Redesigning a small binder for guanylate kinase

The target is a bacterial guanylate kinase.

Target sequence: MKPKKGQLIIFSSPSGCGKTTVGKALLERNRDLIRSVSCTTRKPRKDEVHSKDYFFISKKEFQDKIRKGEFAEWAVYNKNYYGTLLKTIEEGLKAGKKILFVIEVQGAEKLLEKHPNALTIFLLPPSINELRRRLIKRGKNTPEEIEKRIKRAKEEIKQVGFYQYKVTNDDLEKAIEECENIINKVK

Starting binder sequence: MTVRELLEAGEPERAAALLVEELRRMLEILGPEDRESAYRFFEKNGERYYRLPELYRRAIAALR

The predicted pose of the binder on its target:
Amino acid sequence: MKPKKGQLIIFSSPSGCGKTTVGKALLERNRDLIRSVSCTTRKPRKDEVHSKDYFFISKKEFQDKIRKGEFAEWAVYNKNYYGTLLKTIEEGLKAGKKILFVIEVQGAEKLLEKHPNALTIFLLPPSINELRRRLIKRGKNTPEEIEKRIKRAKEEIKQVGFYQYKVTNDDLEKAIEECENIINKVK
Amino acid sequence: MTVRELLEAGEPERAAALLVEELRRMLEILGPEDRESAYRFFEKNGERYYRLPELYRRAIAALR
Repeated sequence: MKPKKGQLIIFSSPSGCGKTTVGKALLERNRDLIRSVSCTTRKPRKDEVHSKDYFFISKKEFQDKIRKGEFAEWAVYNKNYYGTLLKTIEEGLKAGKKILFVIEVQGAEKLLEKHPNALTIFLLPPSINELRRRLIKRGKNTPEEIEKRIKRAKEEIKQVGFYQYKVTNDDLEKAIEECENIINKVK
Repeated sequence: MTVRELLEAGEPERAAALLVEELRRMLEILGPEDRESAYRFFEKNGERYYRLPELYRRAIAALR
């Protein structure tokens, strides 16, 4: 019996558009999806778990993996390293899995360059003004930090052309369902 | 259908129309102050995205 061909699914968005929330829901609702766990040098947040949310490693460990060629892609985002291990891609494709990459735009661009047949989904806000309102409502950033995040989001939205599918996250449940429909179109 | 799917199906005019609508939506999200810089970005990077820079040039011309 021939092994089933695996599929990479690149799921990205500007910061603050609900990427993590939608990604978690997709994984919970679709048992044939597995998550690619990225490496990062960022410190874990209180609700994050090593080896589940990220492999939280030191900068030295990250740089060592770069030197050894262990990453399919890596990037610096908000002063921290993020990277996708080659082993994750190789093992998932060989096993015939749908592998979900919930990653930042810079990493997604690099991953897509090496895997142009990946299924790509970009999550968008309804508008920049709505994104700003959502960031303000969270209350976790100064006004200056919010405008820096908005400026970065504008640059990231321009990269929409890398992605086959664009989903606006206005209604969360509708956004999840739309993403599910896209993922389920791929065998 | 996506732009890529329409191109693969031999429907380049429908692919171009869909691309115009997708880019129009992105410009609406960004707002008017970022419109020109977005056009320049799309023109500069169109070949990388779909390997079809002519399609991007047509879409940008239609939007302007």

Every structure and effect described here comes from computational prediction, not from measurement.

The first variant combined R4F and E22D, and its predicted affinity about equalled that of the starting design. In the binder's first helix, F4 rested against the target's Q164, which arginine had only grazed. In the second helix, D22 kept glutamate's salt bridge to the target's K166, so a shorter acid could apparently still reach. Other contacts came and went, and the starting sequence remained the working design.

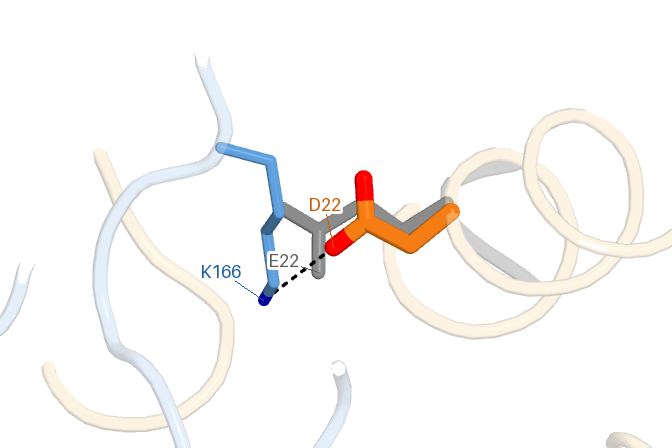
E22D beside the target's K166, with the old side chain in gray, the new one in orange and target residues in blue. Dashes in these pictures mark polar contacts in a single prediction; only those that persist from model to model count as bonds in the text.

The verdict on E22R, L30E and Y56F was sharply reduced predicted binding. No reliable pose emerged, leaving only the old contacts to reason from. E22R put a positive charge opposite the target's K166, while L30E put an acid where leucine had packed against the target's K154 and I157. Either could have been costly. Y56, in the binder's fourth helix, had hardly reached the target.

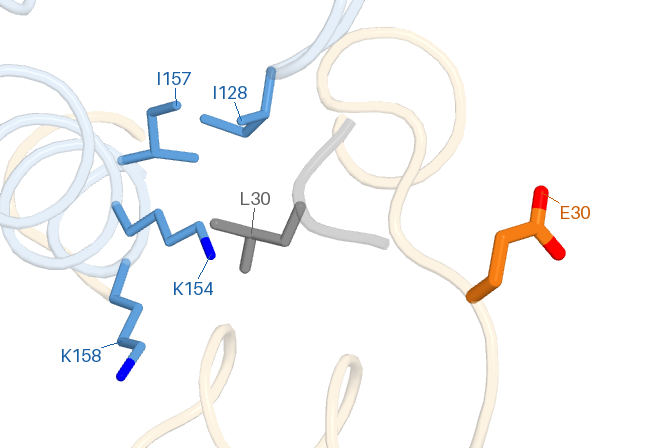
L30E overlaid on the earlier pose, with the target's I128, K154, I157 and K158.

Next came L30A with E33D, a pairing computed to be highly unfavorable for binding. The model could not place it with confidence. Alanine offers much less greasy surface than leucine, and the shorter aspartate may have strained the salt bridge from the binder's third helix to the target's K154.

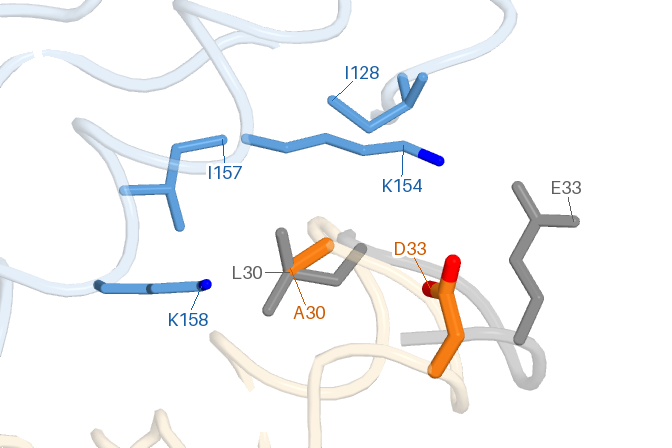
L30A and E33D near the target's I128, K154, I157 and K158.

F42M with L63I scored as a gain in predicted binding. F42, in the third helix, had leaned on the target's K158, whereas methionine made no lasting target contact. Neither residue at position 63 did either. Nearby, the binder's L30 now reached K158 and its M26 traded the target's L124 for I157. The helices may have settled better, though the contacts offer no clear explanation. Both substitutions entered the working design.

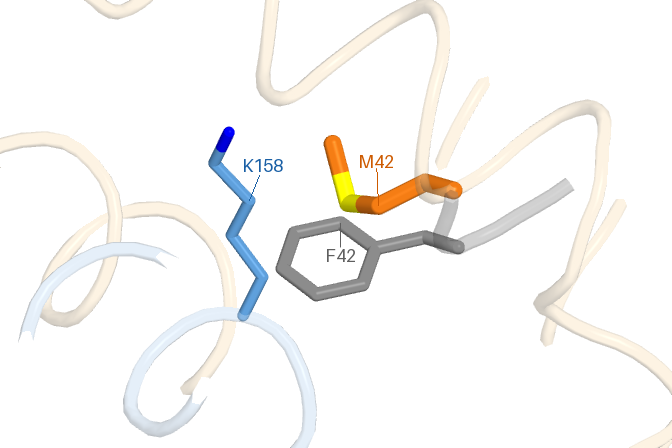
F42M beside the target's K158.

L30G, E33Q and F41Y together were predicted to make the binder far less potent at binding than the working design. There was no trustworthy pose. Glycine removed the side chain lying across the target's K154, I157 and K158, and it also tends to destabilize helices. Tyrosine added a hydroxyl to the third-helix ring that had packed on K158. E33 had no persistent contact to lose by this point.

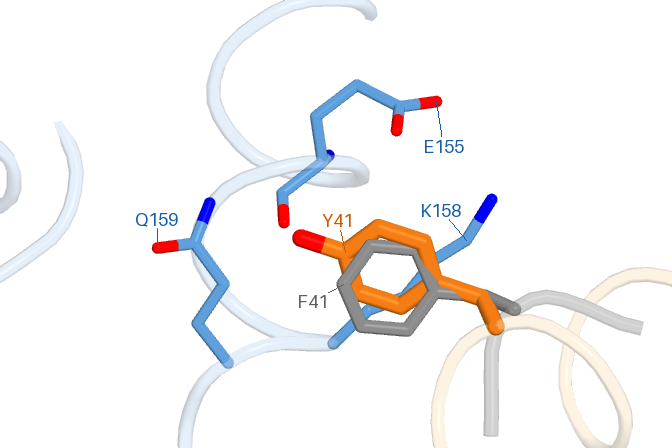
F41Y overlaid on the earlier pose, with the target's E155, K158 and Q159.

The D34S and F41G variant showed much poorer predicted binding, with no dependable placement on the target. Serine could not replace the third-helix salt bridge from D34 to the target's K154, and glycine left nothing to cover the target's K158. Lysine offers both a charged tip and a hydrocarbon stem, and this variant gave up a partner for each.

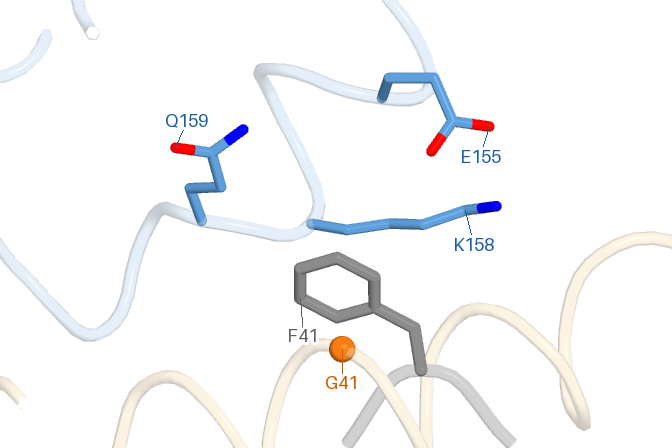
F41G overlaid on the earlier pose, with the target's E155, K158 and Q159.

With E22Y, E47R and Y50F, the expected affinity trailed far behind that of the working design, and the pose was uncertain. E22Y removed the charge paired with the target's K166. Y50F, in the third helix, removed the hydroxyl, probably the group that had hydrogen bonded to the backbone of the target's K158. E47 had made no regular contact, so the two polar losses were the more obvious suspects.

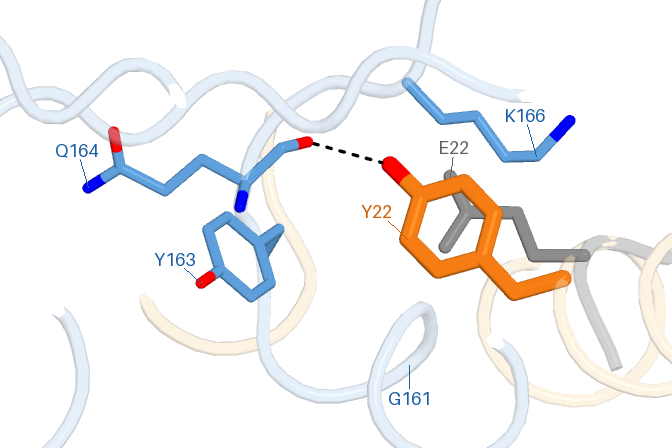
E22Y among the target's G161, Y163, Q164 and K166.

For T2L, L30E and S37D, the computed verdict was greatly reduced binding, again without a credible pose. T2 had packed against the target's Q164 and Y165 from the binder's opening loop, and S37 had hydrogen bonded to the target's K158 from the third helix. Both new acids were near lysines, but any attraction may have been outweighed by losing leucine's nonpolar packing.

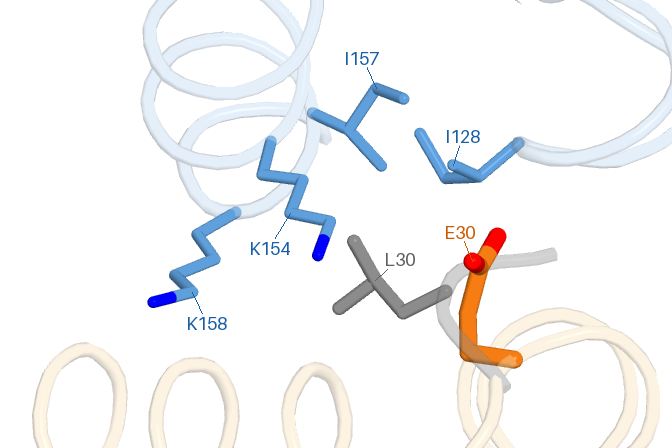
L30E overlaid on the earlier pose, with the target's I128, K154, I157 and K158.

The effect of L30I with Y49F was modelled as unfavorable for binding. Isoleucine kept the contact with the target's I157 but lost K154 and K158, suggesting that shape mattered here as well as greasiness. In the third helix, Y49 had packed on the target's Q159 and F162 and shared a backbone hydrogen bond with F162. Phenylalanine lay against the target's E109 and F162 instead, without that bond. The working design was unchanged.

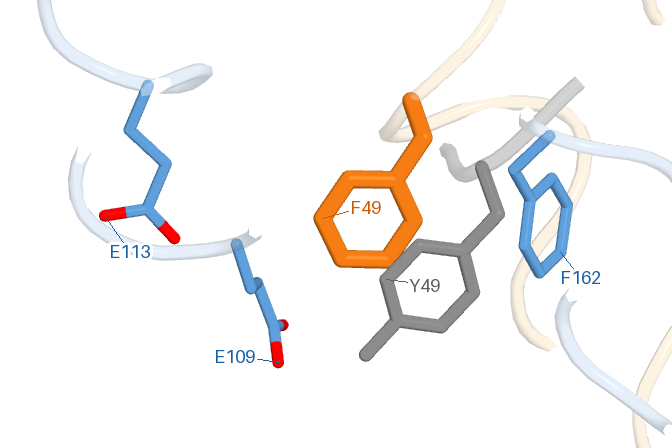
Y49F with the old binder overlaid on the new pose, near the target's E109, E113 and F162.

F41V with R51F came out as a large loss in predicted binding. No convincing complex was found. Valine is smaller than phenylalanine and less at home in a helix, so it may have covered the target's K158 poorly. R51, in a binder loop, had only brushed the target's L112 and F162, and the effect of a ring there could not be separated out.

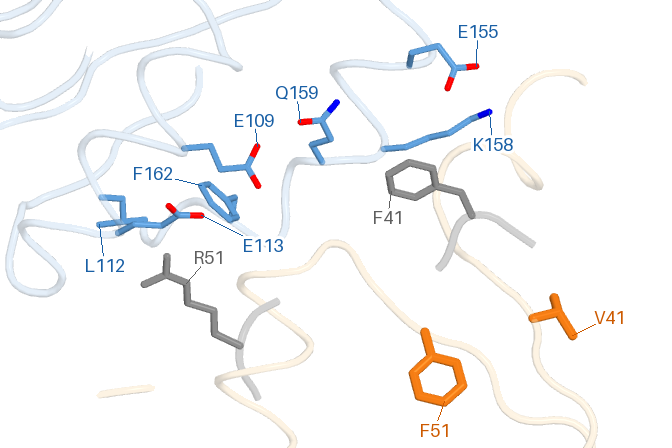
F41V and R51F overlaid on the earlier pose, with the target's E109, L112, E113, E155, K158, Q159 and F162.

A16L, D34E and Y49I were predicted to render the binder more potent at binding the target. D34 had formed a salt bridge with the target's K154 alone, while the longer glutamate paired with both K154 and K158. I49 gave up tyrosine's backbone hydrogen bond but packed along the target's Q159, G161 and F162, adding the glycine contact. Position 16, in the second helix, stayed off the interface. Extra reach and a closer nonpolar fit were both plausible contributors, and all three substitutions were carried forward.

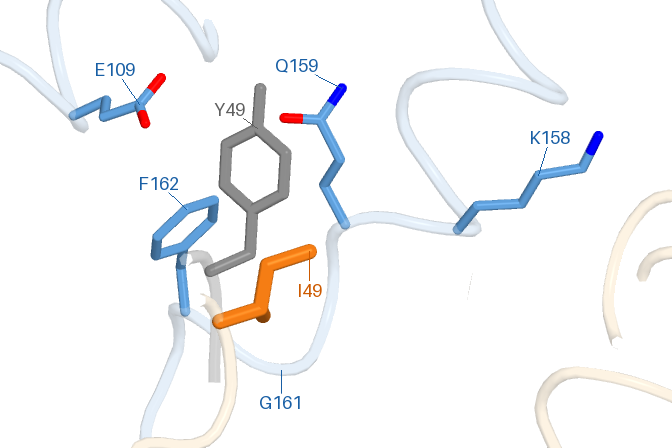
Y49I near the target's E109, K158, Q159, G161 and F162.

The variant carrying L30A and I49Y showed far poorer modelled binding. The binder shifted, and alanine only skimmed the target's I128, K154 and I157. The restored tyrosine hydrogen bonded to the target's E109 and kept F162, but lost Q159 and G161. New polar contacts, including a salt bridge from the binder's E33 to K154, apparently did not make up for the lost packing.

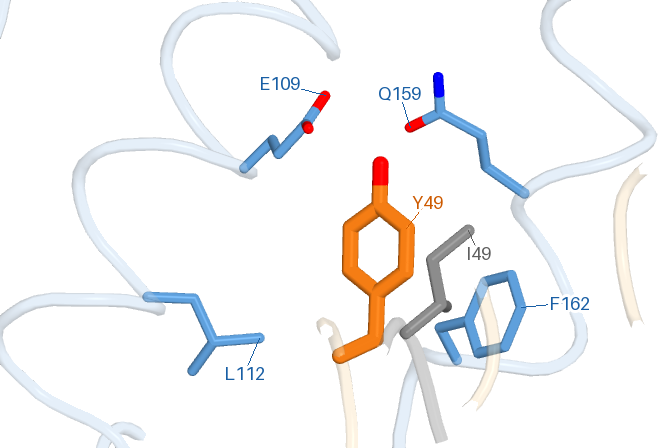
I49Y with the old binder overlaid on the new pose, near the target's E109, L112, Q159 and F162.

The affinity predicted for T2I, M26E and I29A fell well short of the working design's, and no pose could be trusted. In the second helix, M26 had lain against the target's I157 and K158. I29 had covered the target's L124, P125 and S127, with a backbone hydrogen bond to I128. Charging one and trimming the other probably weakened this largely nonpolar patch. T2I also removed a hydroxyl beside the target's Q164 and Y165.

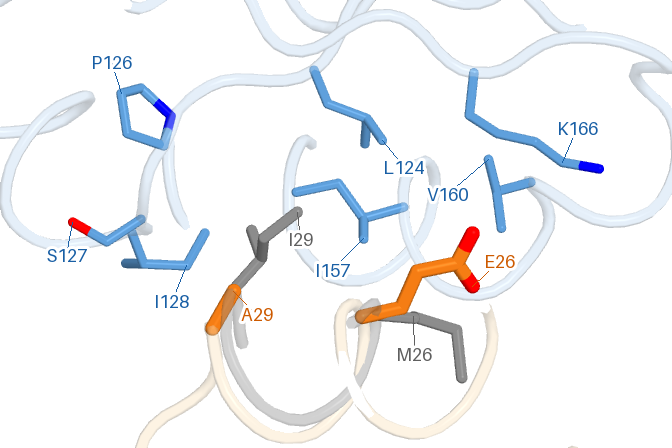
I29A and M26E overlaid on the earlier pose, with the target's L124, P126, S127, I128, I157, V160 and K166.

The verdict on R25A with L30A was a steep drop in expected binding, with the binder's placement unresolved. R25, in the second helix, had made only glancing contact with the target's T168. That pointed toward the loss of leucine's packing, especially as all three variants containing L30A had fared badly, although it was never tested alone.

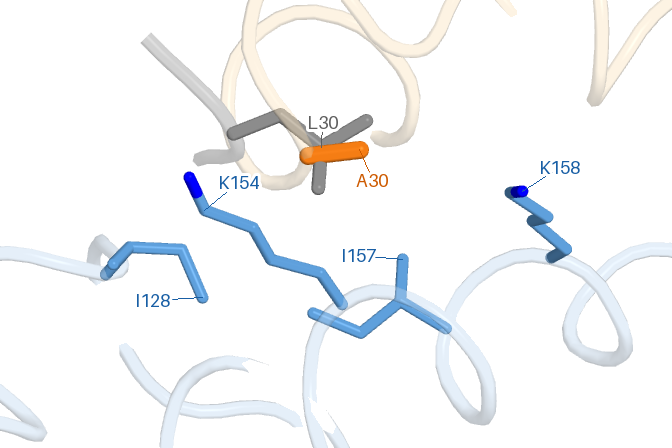
L30A near the target's I128, K154, I157 and K158.

L30N, F41I and I49V had a strongly unfavorable effect on computed binding. Asparagine still touched the target's K154 and I157 and even hydrogen bonded to the K154 backbone, but it lost K158. I41 kept phenylalanine's partners, the target's K158 and Q159, while V49 held only F162 of isoleucine's three. The binder's E34 also ended up close to the like-charged target residue E155. Less nonpolar coverage and that repulsion may both have counted.

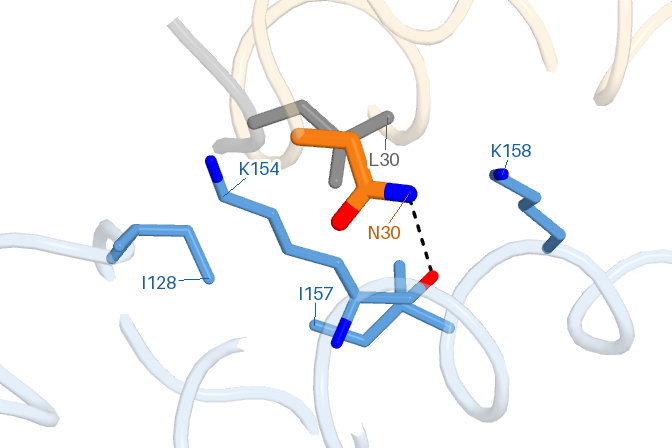
L30N near the target's I128, K154, I157 and K158.

E22D with F41V scored as a heavy loss in predicted binding. In a shifted pose, D22 kept the salt bridge to the target's K166 but not the packing, and V41 kept the target's K158 but not Q159. The binder's M26 left I157 and K158, and its E34 again approached the target's E155. Since E22D had been tolerated alongside R4F in the starting design, losing the ring at 41 seemed the likelier cause.

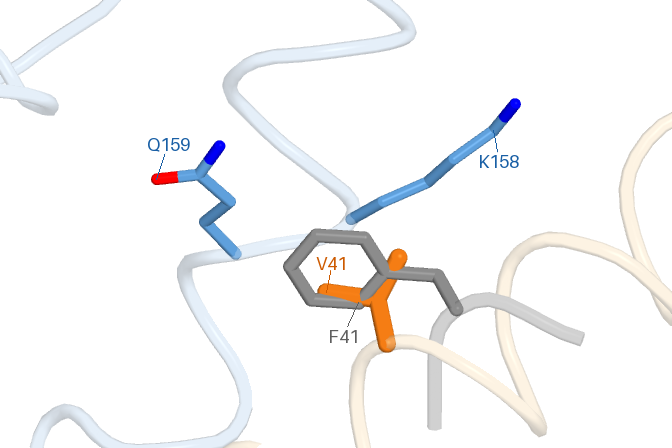
F41V with the old binder overlaid on the new pose, near the target's K158 and Q159.

T2S, M26I and Y50H were expected to leave the binder less potent at binding. Serine held the target's Y165 but let go of Q164. The branched I26 packed on the target's L124 and V160 in place of methionine's I157 and K158. Histidine stayed against the target's G161 and added a hydrogen bond to its backbone. Packing lost by the binder's I29 and I49, with E34 once more near the target's E155, may have outweighed that addition.

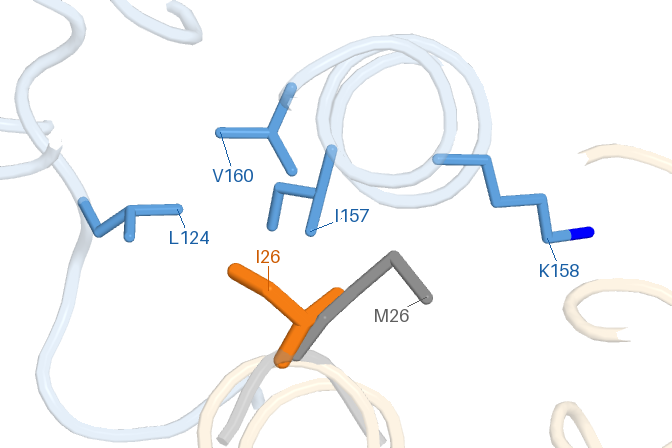
M26I among the target's L124, I157, K158 and V160.

The T2N, E5N and I60L variant showed better predicted binding. Asparagine at position 2 preserved threonine's packing on the target's Q164 and Y165 and added a hydrogen bond to Y165. N5, like the glutamate before it, made only faint contact with Y165, and position 60 in the fourth helix remained clear of the target. The new bond may have helped, though it was not isolated and the binder's S37 lost its own bond to the target's K158. All three substitutions were kept.

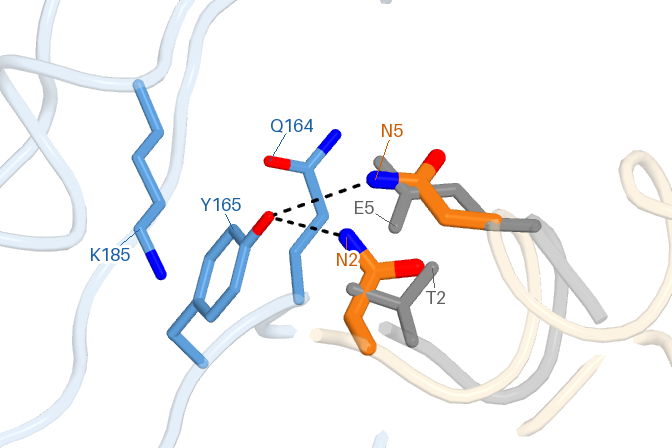
T2N and E5N near the target's Q164, Y165 and K185.

That variant was the best overall, with a confidently modelled interface and far better predicted binding than the start. It carried T2N, E5N, A16L, D34E, F42M, Y49I, I60L and L63I.

Final binder sequence: MNVRNLLEAGEPERALALLVEELRRMLEILGPEERESAYRFMEKNGERIYRLPELYRRALAAIR

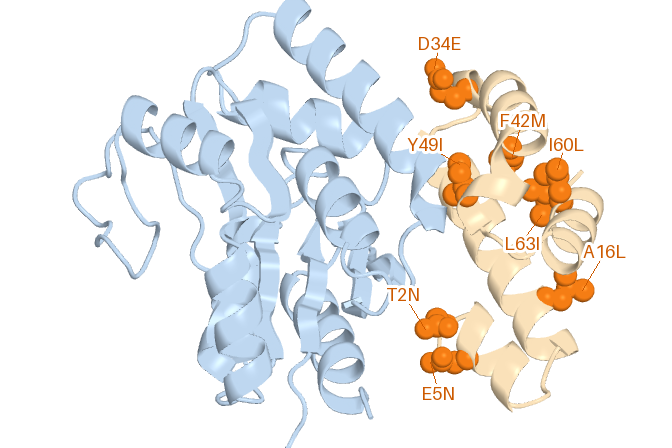
The final complex, with the target in pale blue, the binder in pale orange and the side chains that differ from the start as orange spheres.

For this target, the predictions favor nonpolar side chains spread over the helix running from K154 to F162 and the neighboring stretch from L124 to I128. On the binder, that means leucine at 30, phenylalanine at 41, methionine at 26 and isoleucine at 29 and 49, with Y50 against the target's G161. Around that core, they favor an acid at 22 for the target's K166, glutamate at 34 for K154, and asparagine at 2 for Y165. The binder's R25 also hydrogen bonded to the target's T168 in the final model.

The predictions argue most consistently against replacing L30 or F41: every variant that did so lost ground, though always with other substitutions present. They also discourage shrinking or charging the nonpolar core, removing the acids that face target lysines, and crowding E34 toward the target's E155. An extra hydrogen bond did not rescue variants that had given up core packing.